# Designing a minibinder against a Gilvimarinus acyl-CoA thioesterase

This site on the Gilvimarinus acyl-CoA thioesterase posed a problem of charge. Glutamates lay along its strands and on a neighboring loop and helix, mixed with nonpolar side chains. Covering such a surface displaces water from carboxylates, which is costly unless they find new partners.

Target sequence: MLEREDFVRNFPVTIDVDVQWGEMDAFGHVNNVVYYRYFESARIAYMRHISAKGVFDLGRIVPVLAESSCRYLRPVRYPDTLTVGCTITEMQEFGFAQEYEIFSAVQNKVVTTGVARVVLLDKHSKQKALLAPELHEEIKSLEALA

Starting binder, 72 residues: MTLAERLERRAEQAASGSPEANRRGLELFARRSRDPIENRGKYPSDDAFLDDIVFVLIKSLITVRREEQRRQ

Backbone model:
């Protein structure tokens, strides 16, 4: 049986999100598109963590979501607290692939999984930016701690 | 948890898959390693390339291990 603390240990970055009443749709569950926002919040938390190390300048390099998908394992309802984990699983020439999992406190289970492909864009040139060696090393270090 | 404890846990996770989980992990590794292999010439050394390949392998085994844990 997976406990929340075991779930948290599987990811280098997690956030907690309180489900809002208004996120439920007319069928009584959190609407499917809302889960992508939960992923985004975790992705931003991850990016802020590595940006704070000084190896990545969000003012110059923009992480752009190229693809994302979500697998809905169990529906989520208000009230609940969700723990969203984010990990990088692949390094690529101009970006990386990420995986997400969402743990529900009420259900005491993983309820959602997701994936995303992120591409780095240079804001000035509008061209794909290389995954810089310093950023590459920081990601590897952070992921080794998970 | 200390850094040493985290590294031990990661090694245990990577090593402890069932034969079926390990096979699925190697299949995932094959898919994920395509890009670094195709871009091998862009690495500054063979050691840098191998470090990334090992990273992808470990992450692939751990991904499948997490899937197995969810089913328990």
């Amino acid at each position: 049986m997976l406990e929340r603390e075991d779930f948290v240990r599987n990811f280098p970055v997690t956030i907690d999100v309180d489900v809002q009443w208004g996120e439920m749709d007319a069928f009584g569950h959190v609407n499917n598109v809302v889960y992508y926002r939960y992923f985004e919040s975790a992705r931003i938390a991850y990016m802020r963590h590595i940006s704070a190390k000084g190896v990545f300048d969000l003012g110059r390099i923009v992480p752009v979501l190229a693809e994302s998908s979500c697998r809905y394992l169990r529906p989520v309802r208000y009230p609940d607290t969700l723990t969203v984990g984010c990990t990088i699983t692949e390094m690529q020439e101009f970006g990386f692939a990420q995986e997400y999992e969402i743990f529900s406190a009420v259900q005491n289970k993983v309820v959602t999984t997701g994936v995303a492909r992120v591409v780095l864009l240079d804001k000035h040139s509008k061209q794909k930016a290389l995954l810089a060696p310093e950023l590459h090393e920081e990601i590897k270090s952070l992921e080794a701690l998970a | 948890m200390t850094l040493a404890e985290r590294l031990e846990r990661r090694a245990e996770q990577a090593a402890s898959g069932s034969p079926e989980a390990n096979r699925r992990g190697l299949e995932l590794f094959a898919r994920r390693s395509r890009d670094p292999i195709e871009n091998r010439g862009k690495y500054p050394s063979d050691d840098a390339f191998l470090d990334d390949i090992v990273f992808v392998l470990i992450k692939s085994l751990i991904t499948v291990r997490r899937e197995e844990q969810r089913r328990q």

All structures and binding effects here were computed, so they are plausible estimates rather than measurements.

At the start, the binder's Arg32 and Lys42 in helix 2 and Lys59, Arg66 and Arg70 in helix 3 formed salt bridges with target glutamates, while its Phe55 rested against target Met91. Each variant was made from, and compared with, the best design so far, called the template.

1. K59E with R70W was predicted to weaken binding greatly. Binder Lys59 had paired with target Glu143 and hydrogen-bonded to Thr87, while binder Arg70 had paired with target Glu101. The variant could not be placed reliably, so repulsion at the reversed charge was only a likely explanation.

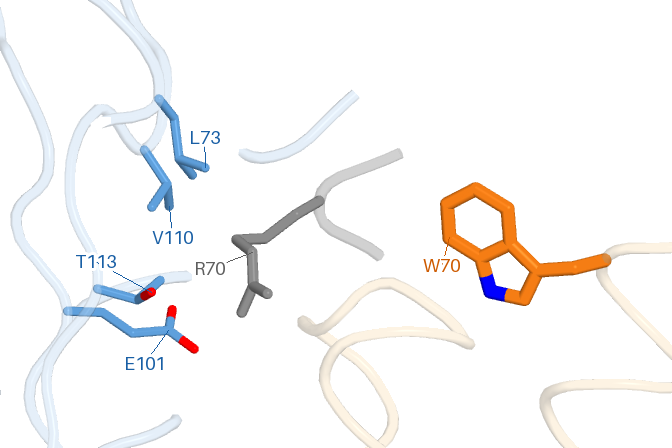
R70W laid onto the template's pose near target Leu73, Glu101, Val110 and Thr113, with the old side chain gray, the new one orange and target residues blue. Throughout, dashed lines are the polar contacts of just the one model drawn; the description keeps to bonds found in a majority of the models.

2. With R10A, D52S and R66Y, predicted affinity decreased. On the target, the replaced residues had engaged the Glu143 backbone, His136 and Lys140, and Glu99 and Glu101, respectively. No dependable pose emerged, and the cost could not be divided among the edits.

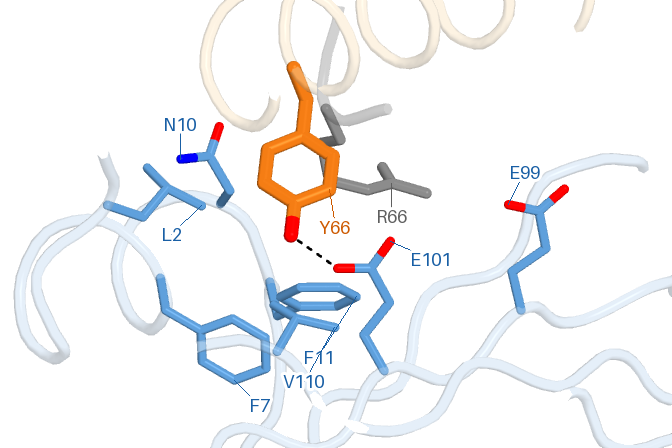
R66Y with nearby target residues, including Asn10, Phe11, Glu99 and Glu101.

3. D35E and N39R made predicted binding much stronger. In binder helix 2, Asp35 had only grazed the target and Asn39 had lacked a lasting partner. Both new side chains lay against target Gln92, with Glu35 hydrogen-bonding to the backbone of target Glu93 and Arg39 to that of Met91. Their extra length probably brought the backbone within reach. This variant became the template.

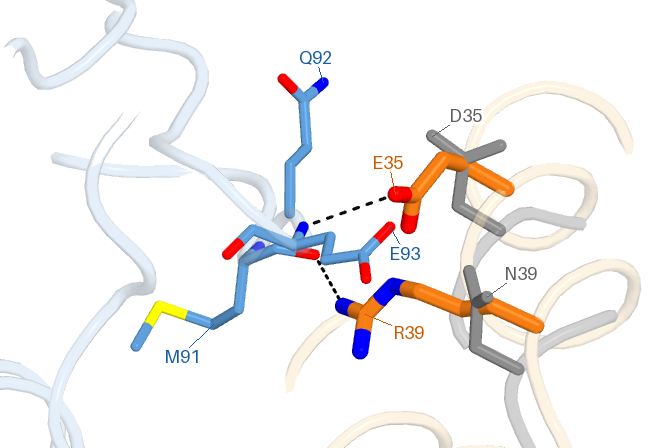
D35E and N39R beside target Met91, Gln92 and Glu93.

4. G25A with R71L left predicted affinity essentially unchanged. Neither position, in helices 2 and 3 respectively, engaged the target consistently before or after. Binder Arg32 lost its salt bridge to target Glu90 at no evident net cost, and the template was kept.

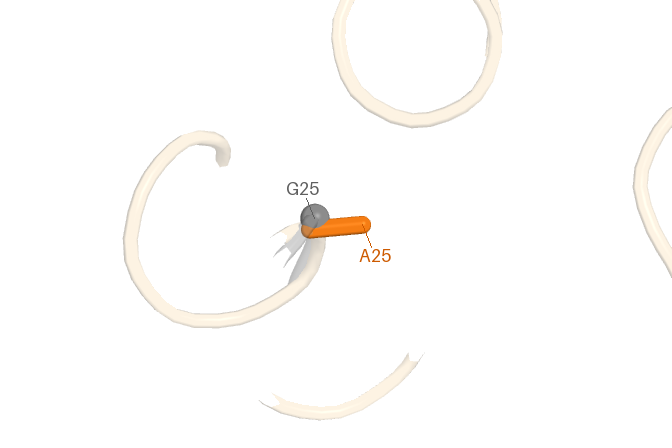
G25A, with no target residue close enough to draw.

5. Predicted binding was far weaker after R32Q and F55Y. Binder Arg32 had bridged target Glu90 and Glu99, and binder Phe55 had nestled among target Ile88, Thr89, Met91, Lys140 and Glu143. Glutamine lacks the charge, and tyrosine's hydroxyl may have been awkward to bury, but no trustworthy pose was available to check either idea.

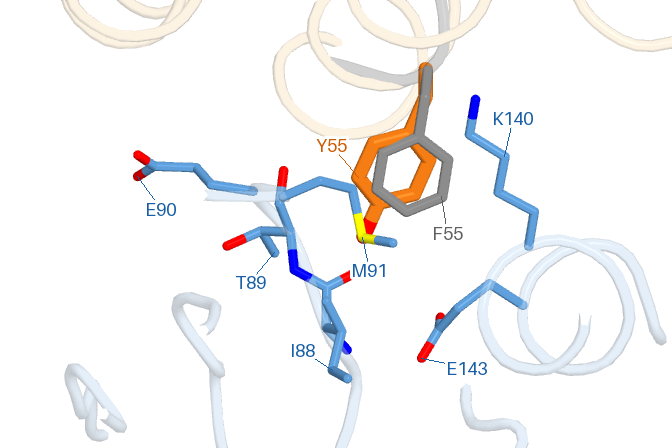
F55Y laid onto the template's pose near target Ile88, Thr89, Met91 and Glu143.

6. R39Y, D52E and R70I sharply decreased predicted affinity. Binder Tyr39 lost arginine's hold on the target Met91 backbone, and binder Ile70 touched target Glu101 without pairing with its charge. Binder Glu52 preserved the links to target His136 and Lys140, making the other edits the likelier causes.

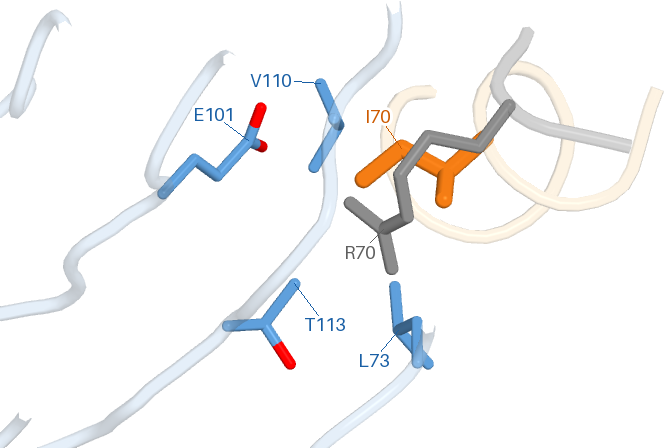
R70I beside target Leu73, Glu101, Val110 and Thr113.

7. E35A with R39L was predicted to weaken binding severely. Binder Ala35 no longer reached the target, and Leu39 merely leaned on target Glu93. Neither side chain can form hydrogen bonds, which suggested that the polar links to this stretch of backbone mattered.

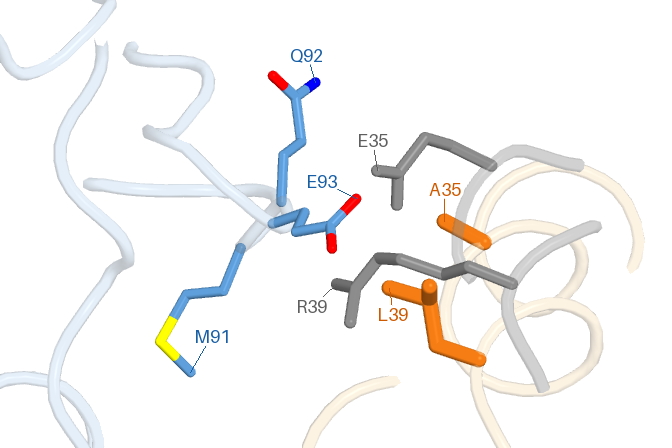
R39L and E35A beside target Met91, Gln92 and Glu93.

8. Q13L, E35T and R70K gave weaker predicted binding. Binder position 13, in helix 1, stayed out of contact, and Lys70 kept the salt bridge to target Glu101. The shorter binder Thr35 lost the hydrogen bond to the target Glu93 backbone, a plausible cause, although the whole binder also shifted.

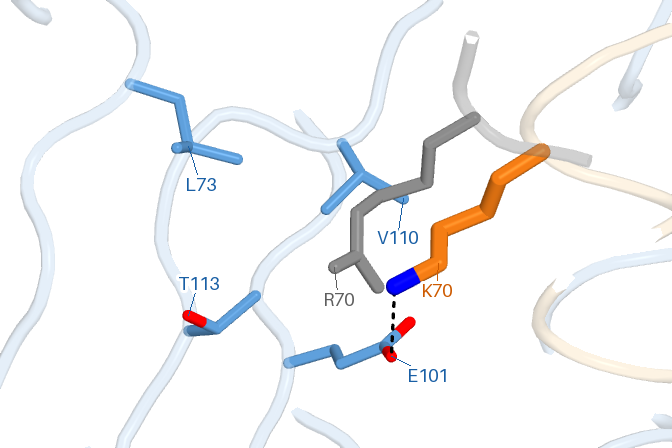
R70K beside target Leu73, Glu101, Val110 and Thr113.

9. After L7M, R32L and K42L, predicted affinity decreased steeply. Binder Met7 touched target Ala144 as leucine had. The new leucines in helix 2, however, gave up salt bridges to target Glu90, Glu99 and Glu93, and binder Arg39 lost its backbone hydrogen bond. Removing positive charge probably loosened this helix from the acidic surface.

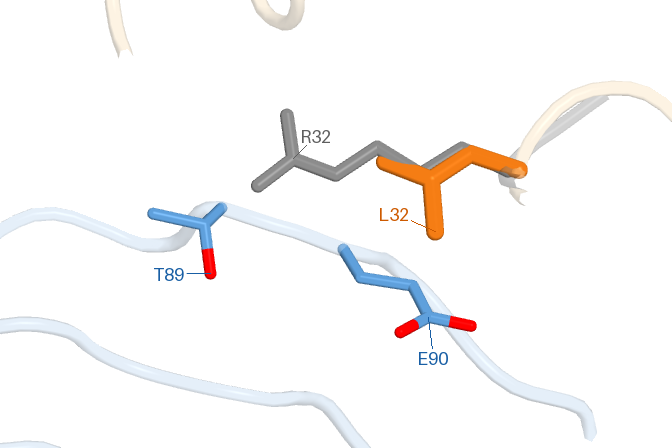
R32L near target Thr89 and Glu90, with the old binder laid onto the new pose.

10. I58V with I62R was predicted to strengthen binding. Neither helix 3 isoleucine had made lasting contact, nor did Val58, but binder Arg62 hydrogen-bonded to the backbone of target Ala146. A long, positive side chain plausibly suited this end of the target chain, though it was not tested alone. Both edits entered the template.

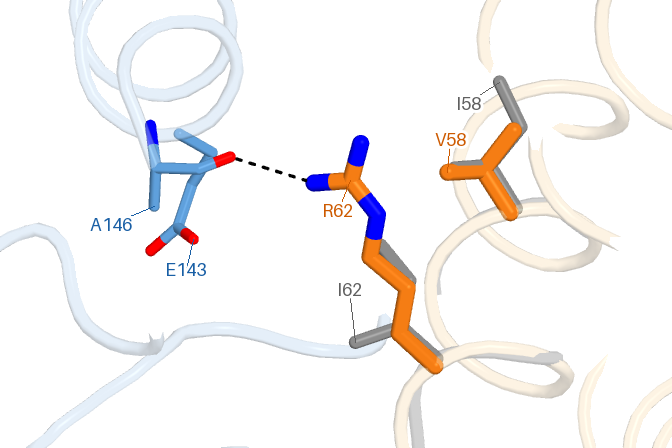
I62R and I58V with target Glu143 and Ala146.

11. With A15L, G25A and L57I, predicted affinity increased. These positions, in a loop, helix 2 and helix 3, had no persistent target partners before or after. Elsewhere, binder Pro36 met target Glu90 as binder Arg32 left it, and binder Glu35 came near like charges. The contacts did not explain the gain, which might have reflected packing within the binder. All three edits were carried forward.

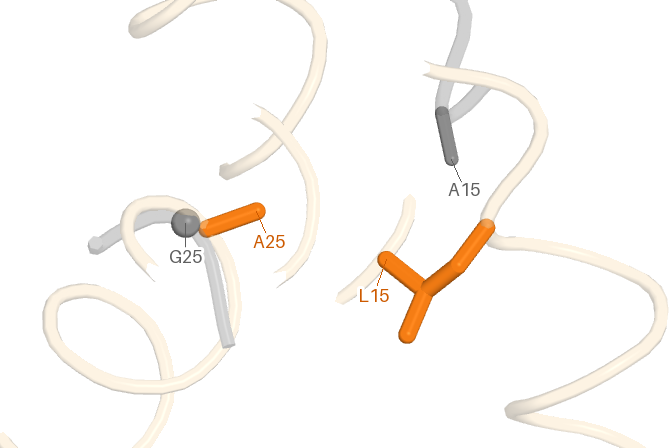
A15L and G25A, with no target residue close enough to draw.

12. D52Q, R62H and R70Y made predicted binding much weaker. Binder Gln52 kept its bond to target His136, but binder His62 lost the backbone hydrogen bond that arginine now made to target Glu143. Binder Tyr70 traded the salt bridge with target Glu101 for a hydrogen bond and wider packing, reaching target Leu2 and Phe7. That packing apparently could not offset the losses, which included binder Arg39's backbone bond.

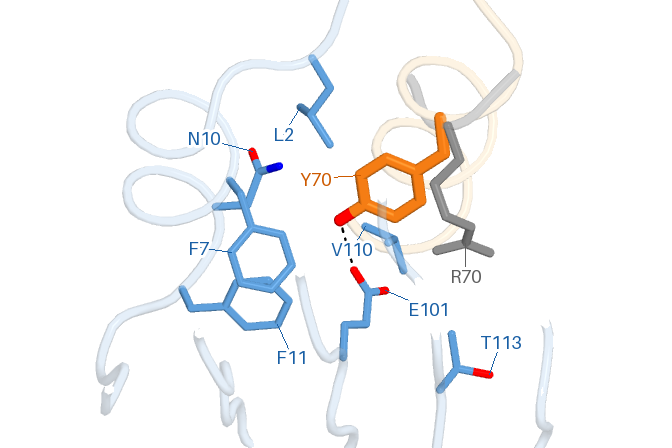
R70Y among target residues including Leu2, Phe7, Glu101 and Val110.

13. E35H with R70Y decreased predicted affinity. Binder Tyr70 made the same contacts as in the previous variant, while His35 let go of target Gln92 and Glu93. Binder Arg39 also lost its packing there and paired with target Glu90. Disruption around helix 2 may have contributed, as may the lost charge at position 70.

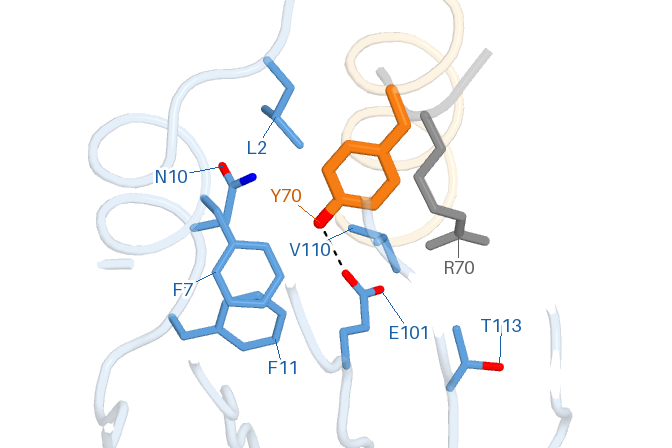
R70Y with target Leu2, Phe7, Asn10, Phe11, Glu101, Val110 and Thr113.

14. V56P and R70S were predicted to weaken binding greatly. Binder Val56 had rested on target Glu90, and binder Arg70 had paired with target Glu101. The variant's placement was uncertain. Proline, lacking a backbone amide hydrogen, may have distorted helix 3, while serine could not supply a salt bridge.

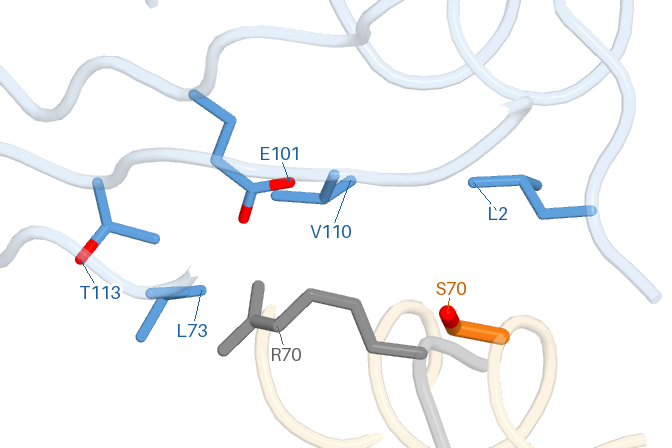
R70S near target Leu2, Leu73, Glu101, Val110 and Thr113.

15. Predicted binding was far weaker with P36H and V58L. Binder His36 kept proline's contact with target Glu90 and added a hydrogen bond, while binder Leu58 stayed out of the interface. However, binder Arg32 and Glu35 lost packing against target Thr89 and Gln92, respectively. The bulkier residues may have disturbed the seating of helix 2.

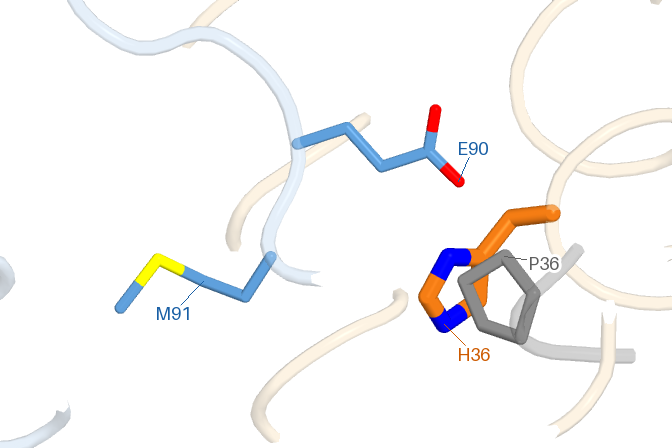
P36H beside target Glu90 and Met91.

16. R32Y with F55Y caused a large decrease in predicted affinity. Binder Arg32 had paired with target Glu99, and binder Phe55 had covered the target strand from Ile88 to Met91. No reliable pose resulted. As in variant 5, a lost charge and an added hydroxyl came together, so either could have been responsible.

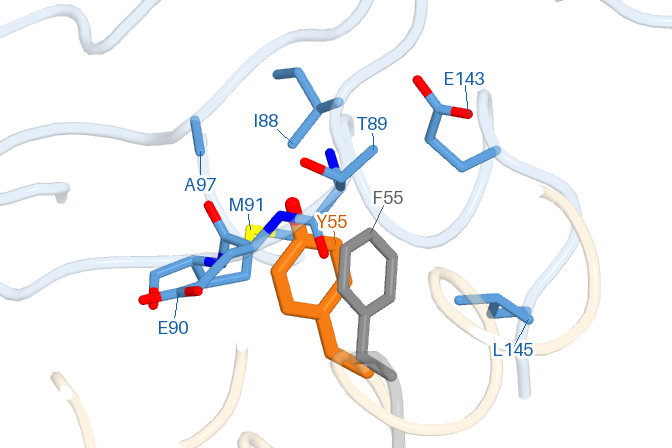
F55Y laid onto the template's pose near target Ile88, Met91, Ala97 and Leu145.

17. R32Y with F55Q was predicted to weaken binding drastically. The edits removed the charge facing target Glu99 and the ring against target Ile88 and Met91, leaving no credible pose. Polar glutamine was presumably a poor substitute for phenylalanine, but its effect could not be separated from that of R32Y.

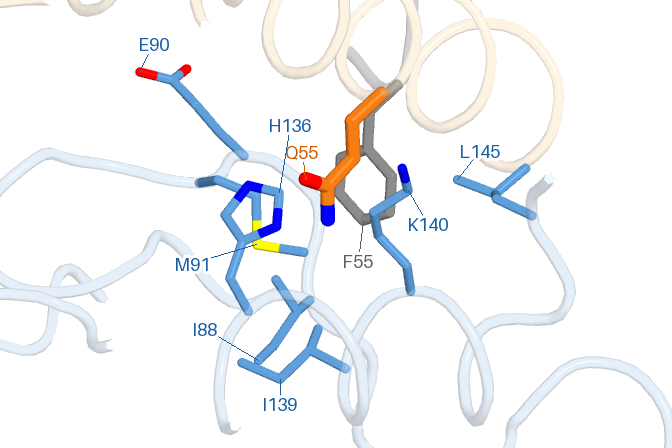
F55Q laid onto the template's pose near target Ile88, Met91, His136 and Ile139.

The best design was variant 11, which carried A15L, G25A, D35E, N39R, L57I, I58V and I62R. Its interface was modelled with confidence, and its predicted binding was much stronger than that of the starting binder.

Final sequence: MTLAERLERRAEQALSGSPEANRRALELFARRSREPIERRGKYPSDDAFLDDIVFVIVKSLRTVRREEQRRQ

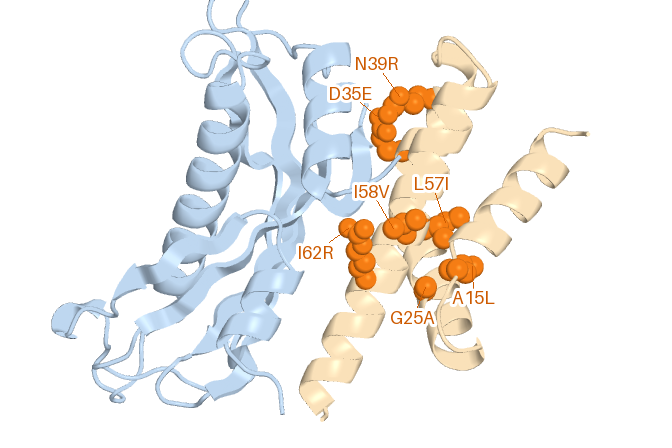
The final complex, with the target pale blue, the binder pale orange and side chains that differ from the start as orange spheres.

Overall, the predictions favored long, positive binder side chains facing the target's glutamates: Arg32 at Glu99, Lys42 at Glu93, Lys59 at Glu143, Arg66 at Glu99 and Glu101, and Arg70 at Glu101. They also favored polar side chains long enough to hydrogen-bond to the target backbone, namely the binder's Glu35, Arg39 and Arg62. The interface further rested on a nonpolar ring at binder Phe55, compact Pro36 and Val56 against target Glu90, and a hydrogen-bonding group at binder position 52 for target His136.

The predictions disfavored variants that neutralized or reversed the positive charges, replaced Glu35 or Arg39, made position 55 more polar, enlarged positions 36 and 58 together, or put proline in helix 3. Because edits always came in groups, these preferences were firmer for the combinations than for any single residue.